The starting design is a 118-residue nanobody modelled against an HTH hxlR-type domain-containing protein from Actinomycetes, lying mainly along one target helix and the loop that follows it.

Target: MALTRQDAAAASCEDETCPIARAVRVLDGKWTMLIIRDLLGGVRRFSELRASLVGISPKTLTDRLRELEGGGLVTRTVYAEIPPRVEYRLTETGRRLGPVVDALAVWGAGLADGPREAAGTVGTRTSAHTSAAGPQV

Starting design: QVQLVESGGGLVQPGGSLRLSCVASGFTVSKAAINWFRQAPGKEREFVAGVQGPNPWTYYADSVKGRFTVSRDDAKNTVYLQMNSLKPEDTGVYYCKRAKSKDNPPLWGQGTQVTVSS

The predicted pose of the binder on its target:
Amino acid sequence: MALTRQDAAAASCEDETCPIARAVRVLDGKWTMLIIRDLLGGVRRFSELRASLVGISPKTLTDRLRELEGGGLVTRTVYAEIPPRVEYRLTETGRRLGPVVDALAVWGAGLADGPREAAGTVGTRTSAHTSAAGPQV
Amino acid sequence: QVQLVESGGGLVQPGGSLRLSCVASGFTVSKAAINWFRQAPGKEREFVAGVQGPNPWTYYADSVKGRFTVSRDDAKNTVYLQMNSLKPEDTGVYYCKRAKSKDNPPLWGQGTQVTVSS
């Protein structure tokens, strides 16, 4: 007997009420979580975000900021100066992603460096190693 | 020669403080993610804290949050780990690591021993 439709539906998480699916839709995209990470550190101008997010195109950053603003996670403020100064910051709702970003960073920092990375033991064979570097993981 | 060298470890009583240094050679720390790990005898290495980015972003394991502070001095090409309110469970060898990136393999330091005991 094939798995029931109930089992398949539960595994898919495609329903609009699924909390994981709702979160993924907001956070979808290569850059979205990284933009939020930067804004958790404080108010940023467009050029500061571009400098931090190496490789992002101006169009992509503009589009992502617009999406975050439309979703209620980011506020864009224009100060009447010459030339005008534009700043981005997280809303209160956006700041609630702080613990999520922290958890991702900790989890990501602990990831192995590839499928063949050796376990973290000192002295893994590297006799041709060019430096007095520490343990070979 | 590309390397990381940790220093500042030692023996300290519970409640004490230590400051670890991670001096980088052959690359610029502000262009990398530098993470601290620790390993107690018989245990797996665990993440402690890290720093990355030009306006540095710092991040901490729950077990050290509020007690440890990571910082970076770009002029000295050095990352620090300030460890306050030390506990016996903080005992271990502390390593700094440059995270793997597109252009750079991962890089580990040799480690520095931290022992917290009465």
């Amino acid at each position: 007997m094939a798995l029931t439709r109930q089992d398949a539906a539960a595994a898919s998480c495609e329903d609009e009420t699924c909390p994981i699916a709702r979160a993924v839709r907001v956070l979808d995209g290569k850059w979205t979580m990284l933009i939020i990470r930067d804004l958790l550190g404080g108010v940023r101008r467009f050029s500061e975000l571009r400098a931090s997010l190496v490789g992002i195109s101006p169009k992509t950053l503009t589009d992502r900021l617009r999406e975050l603003e439309g979703g209620g996670l980011v506020t864009r403020t224009v100060y009447a100066e010459i030339p005008p100064r534009v700043e981005y910051r997280l809303t209160e709702t956006g700041r609630r992603l702080g613990p999520v970003v922290d958890a991702l960073a900790v989890w990501g920092a602990g990831l192995a460096d590839g499928p063949r990375e050796a376990a973290g033991t000192v002295g893994t064979r590297t006799s041709a190693h060019t430096s007095a570097a520490g343990p070979q993981v | 020669q590309v390397q990381l060298v940790e220093s500042g470890g030692g023996l300290v009583q519970p409640g004490g403080s230590l400051r670890l240094s991670c001096v980088a050679s052959g690359f610029t720390v502000s262009k990398a993610a530098i993470n601290w790990f620790r390993q107690a005898p018989g245990k797996e290495r665990e993440f402690v804290a890290g720093v990355q980015g030009p306006n540095p972003w710092t991040y901490y394991a729950d077990s050290v949050k509020g007690r440890f502070t990571v910082s970076r001095d770009d002029a000295k090409n050095t990352v620090y780990l300030q460890m306050n309110s030390l506990k016996p469970e903080d005992t271990g060898v502390y390593y700094c690591k440059r995270a793997k990136s597109k252009d750079n393999p991962p890089l580990w330091g040799q480690g520095t021993q931290v022992t917290v005991s009465s």

All structures and binding effects described here are computed, and none has been measured. Residues are numbered sequentially along each chain, not by an antibody scheme.

In the binder's CDR2, Trp57 rests on target Arg37 and Val101, and Tyr59 on target Ala105. Framework Phe47 covers target Val106 and Ala109, Phe37 meets target Gly110, Trp108 meets target Pro135, and Lys65 forms a salt bridge with target Asp102. CDR3 converges on target Asp113: Lys97 pairs with its charge, Lys100 hydrogen-bonds to its backbone, and Pro106 lies against it. This is the first baseline, and each design is made from, and compared with, the baseline of the moment.

The thing to know about Y59G with K100H is that the pair is predicted to weaken the interaction greatly. Glycine removes the ring that lay on target Ala105, while histidine is shorter than lysine and mostly neutral, so probably a poorer partner for target Asp113. The variant has no reliable pose, and the two effects cannot be separated.

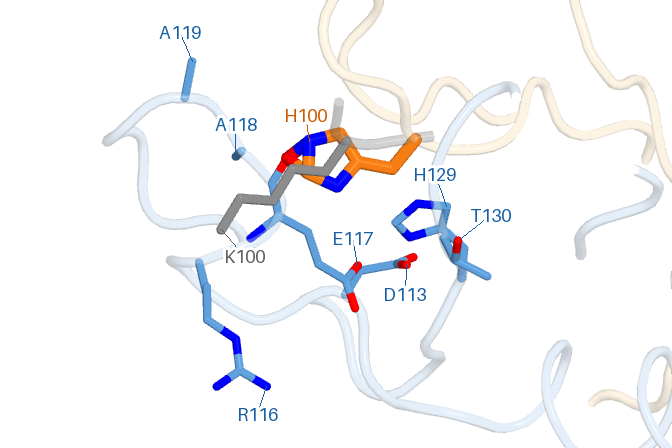
K100H near target Asp113, Arg116 and Glu117, with the old side chain gray, the new one orange and target residues blue. Dashes in these pictures mark polar contacts in a single prediction; some don't hold up in repeat predictions, and the text doesn't count them.

Predicted outcome of N55D with K97Y: a less stable complex. Binder Asn55 only grazed target Arg44, whereas Lys97 made a salt bridge to target Asp113 that tyrosine cannot form. The lost charge is a plausible cause, but the swaps come together and the new contacts are uncertain.

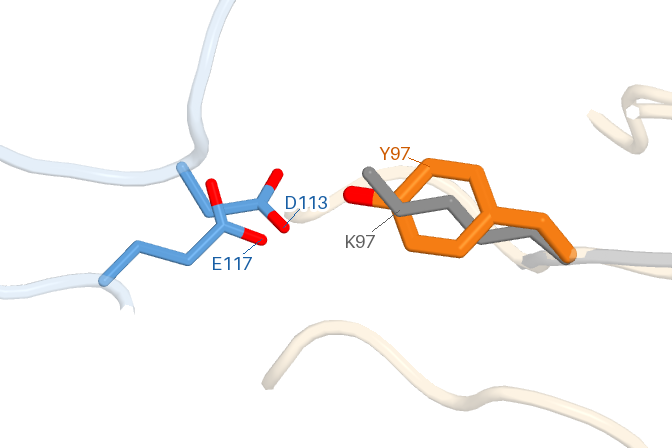
K97Y laid onto the baseline pose, beside target Asp113 and Glu117.

In the presence of N35D and N55K, modelled binding appears diminished. Both binder asparagines were marginal contacts, Asn35 of CDR1 with target Ala109 and Asn55 with target Arg44. The swaps would put a charge by a nonpolar patch and a lysine by an arginine. Either could be costly, though no dependable pose confirms it.

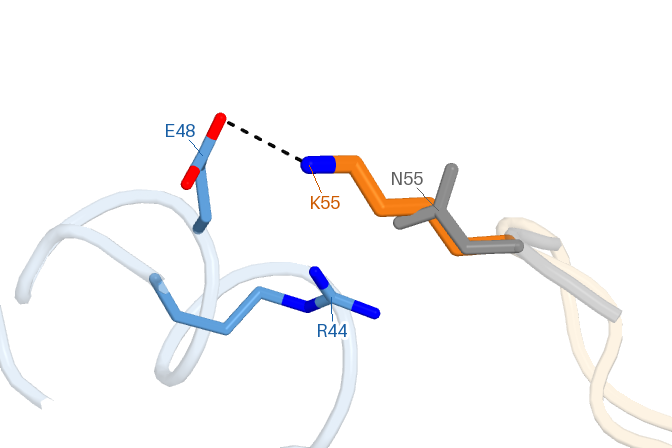
N55K with target Arg44 and Glu48.

Flagging N35G, which is computed to be probably looser than the baseline. Binder Asn35 merely brushes target Ala109, yet without its side chain the nanobody cannot be placed with confidence. So small a contact does not explain the loss; the residue may help shape the binder's own surface. The starting design remains the baseline.

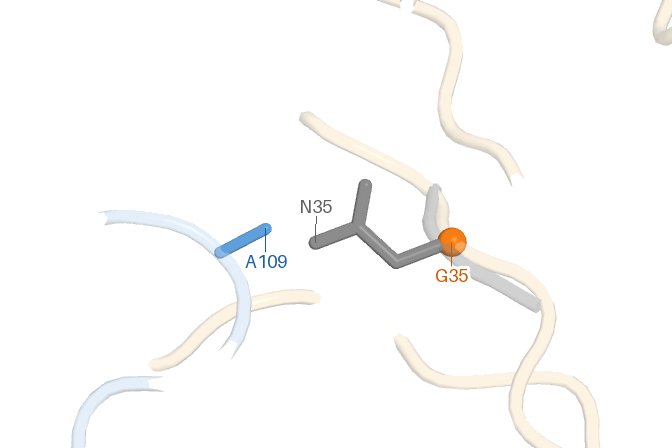
N35G laid onto the baseline pose, next to target Ala109.

The thing to know about N55Q with P106F is that the pair is predicted to strengthen the interaction. The longer Gln55 reaches target Arg44 with a hydrogen bond, and Phe106 spans target Asp113 and Glu117, where proline met only Asp113. As the pose shifts, target Glu117 also gains a salt bridge from binder Lys97 and a hydrogen bond from Trp108. Binder Lys100 now bonds to Asp113 through its own backbone, giving up its bond to the target's backbone. Recruiting a second acidic residue plausibly helps, though neither swap can claim the gain alone. Both enter the baseline.

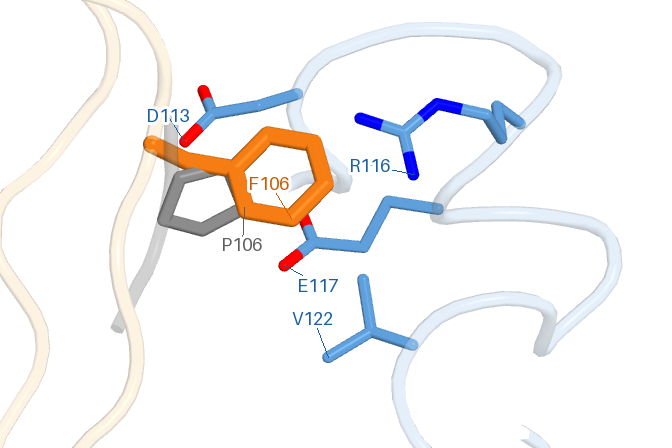
P106F among target Asp113, Arg116, Glu117 and Val122.

Predicted outcome of W57Y: a more stable complex. In the current baseline, binder Trp57 lies against target Arg37 and Ser52. After a shift in pose, tyrosine keeps Arg37, contacts target Val101 and Ala105, and hydrogen-bonds to target Asp102. A smaller ring with a polar tip seems to suit this mix of nonpolar and charged neighbours. Tyr57 is carried forward.

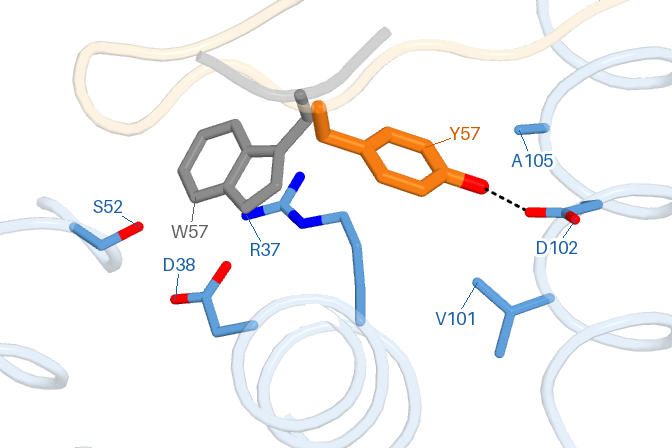
W57Y with target Arg37, Ser52, Val101, Asp102 and Ala105.

In the presence of K100Y and F106H, computed binding appears sharply diminished. Binder Lys100 held target Asp113, and Phe106 covered target Asp113, Glu117 and Gly123. The pair removes a positive charge beside an acidic patch and makes the ring at 106 smaller and more polar. With no trustworthy pose, either change could be responsible, and neither is kept.

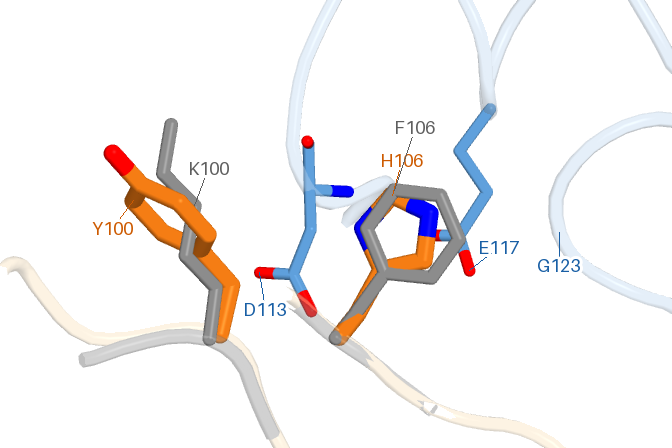
F106H and K100Y laid onto the baseline pose, with target Asp113, Glu117 and Gly123.

Flagging N35F, modelled as probably looser than the baseline. Phenylalanine makes firm contact with target Ala109, but the pose moves: binder Tyr57 loses its hydrogen bond to target Asp102 and its contact with Ala105, and turns to target Asp38. The extra bulk may buy one contact at the price of a better arrangement nearby. Asn35 stays.

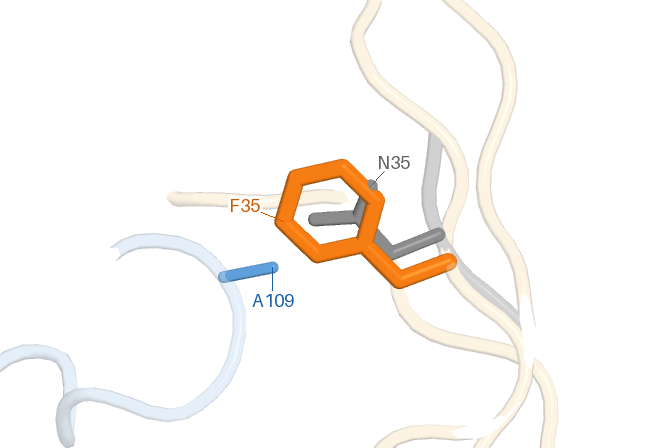
N35F beside target Ala109.

The thing to know about P54M with Q55F is that the pair is expected to strengthen the interaction greatly. In this baseline neither binder Pro54 nor Gln55 holds a steady contact, the glutamine's earlier hydrogen bond having lapsed. Met54 now lies on target Glu48, Ala51 and Ser52, and Phe55 on target Asp38, Arg44, Glu48 and Ser52. Charged side chains have carbon stems and flat faces that nonpolar groups can cover, which may explain why this polar patch accepts them. The pose shifts and binder Tyr57 leaves target Ala105, apparently a small price for the added surface. Both swaps join the baseline and share the credit.

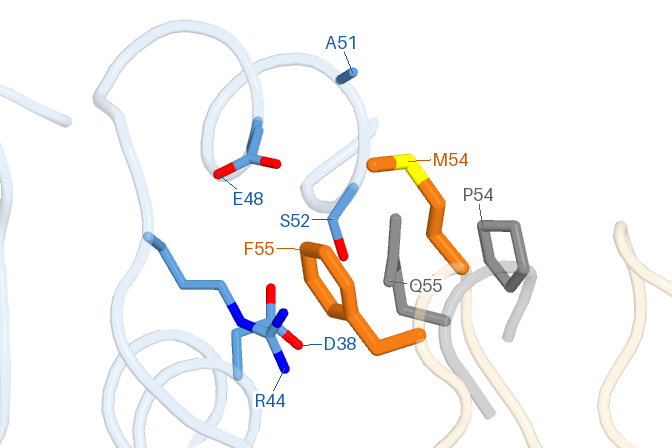
Q55F and P54M with target Asp38, Arg44, Glu48, Ala51 and Ser52.

Predicted outcome of Y59V: the complex is about as stable as before. Valine keeps the tyrosine's contact with target Ala105 and adds target Asp102, while binder Tyr57 regains Ala105. The ring at 59 therefore looks dispensable, but the extra contacts bring no clear gain, and the baseline keeps Tyr59.

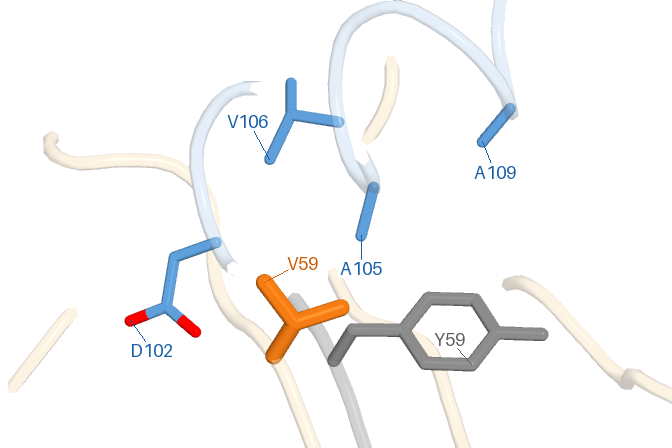
Y59V with target Asp102, Ala105, Val106 and Ala109.

In the presence of F55G and F106P, modelled binding appears diminished. Gly55 retains only a glancing touch on target Arg44, and the restored Pro106 meets target Asp113 but not Glu117. In the shifted pose, binder Met54 trades target Ala51 for Asp38 and Arg44, binder Gln52 leans on target Arg37, and Lys100 loses its backbone hydrogen bond. Methionine seems to fill part of the vacancy without making up for two missing rings. Both phenylalanines stay.

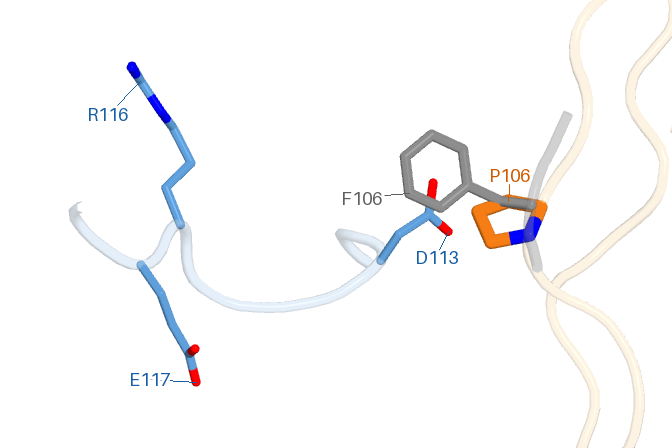
F106P with target Asp113, Arg116 and Glu117.

Flagging Y57M with Y59W, predicted to be much looser than the baseline. Met57 keeps target Arg37 but gives up Val101 and the hydrogen bond that tyrosine was making, in this baseline, to the backbone of target Asp102. Trp59 spreads from target Ala105 to Arg37 and Asp102. The pose moves, breaking binder Gln52's hydrogen bond to Arg37 and Met54's contact with target Glu48. The disturbance seems to run across CDR2, though it cannot be assigned to one swap.

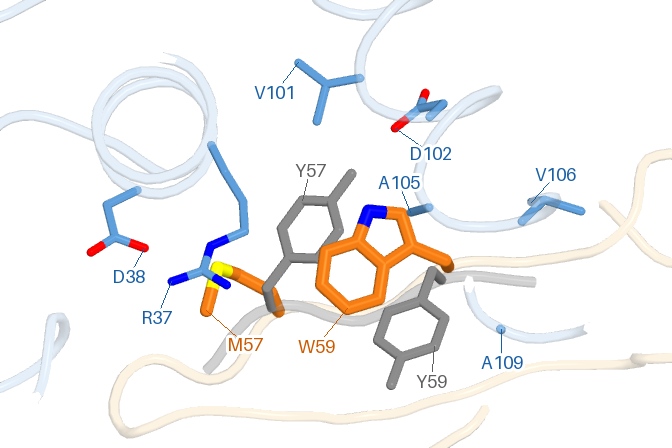
Y57M and Y59W with target Arg37, Val101, Asp102 and Ala105.

The thing to know about Y59P with F106V is that the pair is computed to weaken the interaction severely. Proline could distort the binder's backbone where Tyr59 met target Ala105, and valine is probably too short to span target Asp113 and Glu117 as Phe106 did. Both remain guesses, since the variant settles into no convincing pose. The baseline stands.

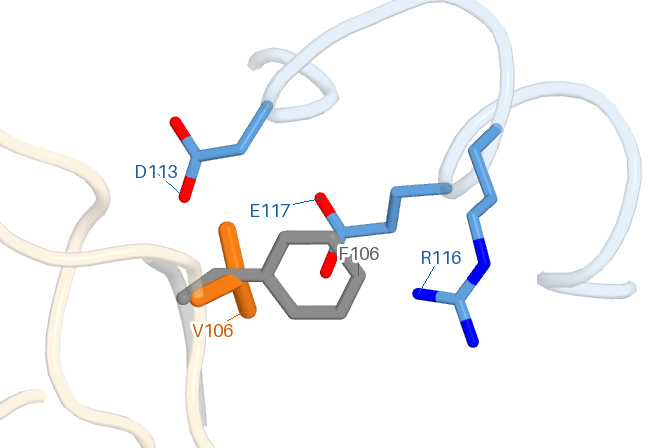
F106V laid onto the baseline pose, with target Asp113, Arg116 and Glu117.

Predicted outcome of Y59R: a far less stable complex. Arginine still touches target Ala105, as binder Tyr57 now does too, but the shifted pose loses three links: binder Gln52 to target Arg37, Met54 to target Glu48, and Tyr57 to the backbone of target Asp102. Since valine is tolerated here, the missing ring is an unlikely cause. A long, positive side chain on this small nonpolar patch more plausibly unsettles CDR2.

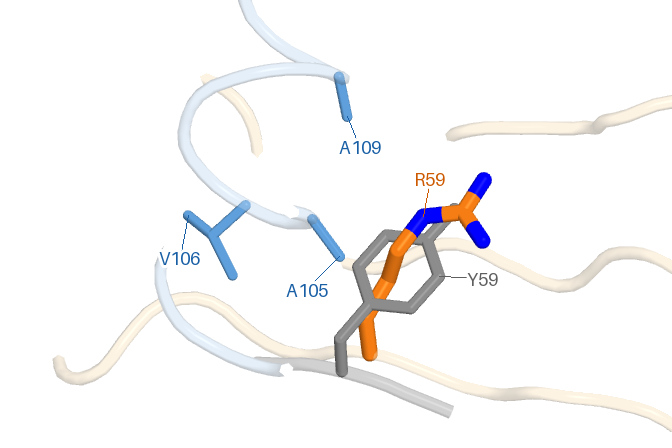
Y59R with target Ala105, Val106 and Ala109.

In the presence of F55L and Y57G, computed binding appears greatly diminished. Leu55 keeps target Asp38, Arg44 and Ser52 but misses Glu48, while Gly57 holds none of tyrosine's contacts. The pose shifts, binder Gln52 loses its bond to target Arg37, and Met54 comes off target Glu48 and Ser52. The contacts suggest that removing Tyr57 matters more, but neither swap is tested alone.

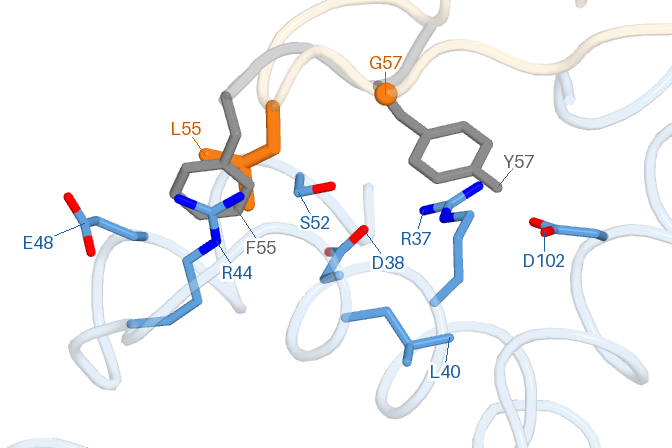
F55L and Y57G with target Arg37, Asp38, Arg44, Glu48, Ser52 and Asp102.

Flagging F106Y, whose predicted binding is probably indistinguishable from the baseline's. The ring still covers target Asp113 and Glu117. In a shifted pose, tyrosine also touches target Ala132 and hydrogen-bonds to the backbone of target Ser131 and Ala132. These lie near the chain's end, where the cost of ordering a possibly mobile segment could cancel the benefit. Phe106 stays.

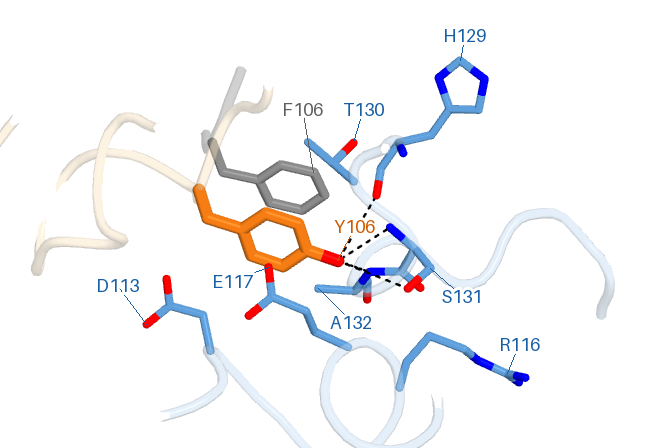
F106Y with target Asp113, Glu117, Ser131 and Ala132.

The best design overall carries P54M, N55F (by way of glutamine), W57Y and P106F. It is predicted to bind far better than the start, with a confidently modelled interface.

Final design: QVQLVESGGGLVQPGGSLRLSCVASGFTVSKAAINWFRQAPGKEREFVAGVQGMFPYTYYADSVKGRFTVSRDDAKNTVYLQMNSLKPEDTGVYYCKRAKSKDNPFLWGQGTQVTVSS

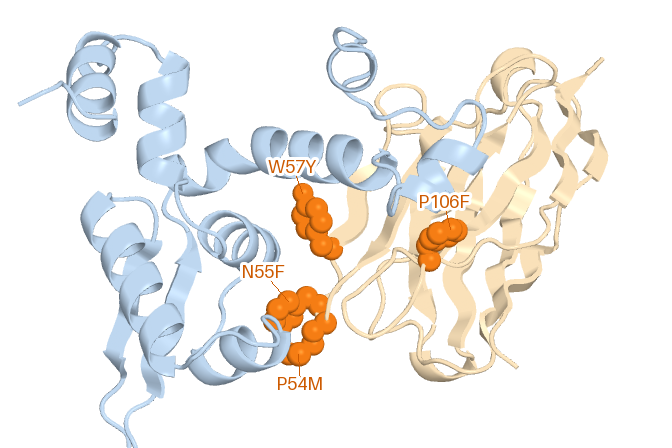
The whole final complex, with the target pale blue, the binder pale orange and side chains that differ from the start as orange spheres.

The predictions favor a binder that grips with CDR2 and CDR3 while framework Phe47 covers target Val106 and Ala109. In CDR2 they favor large nonpolar side chains, Met54 and Phe55, over the target patch around Arg44, Glu48 and Ser52. Position 57 does best with tyrosine, which lies on target Arg37 and Val101 and bonds to Asp102. Position 59 accepts tyrosine or valine against target Ala105. At the acidic target pair Asp113 and Glu117, the favored arrangement is lysine at binder 97 and 100, phenylalanine or tyrosine at 106, and a hydrogen bond from Trp108. Support for the choices at 54, 55, 97 and 100, and for needing a ring at 106, comes from paired swaps and is less specific.

The predictions argue against arginine at 59, replacing Asn35, and stripping the rings from 55, 57 or 106. They also disfavor swaps that add a local contact while displacing CDR2, for which the loss of binder Gln52's hydrogen bond to target Arg37, or of Tyr57's to target Asp102, is a recurring warning sign.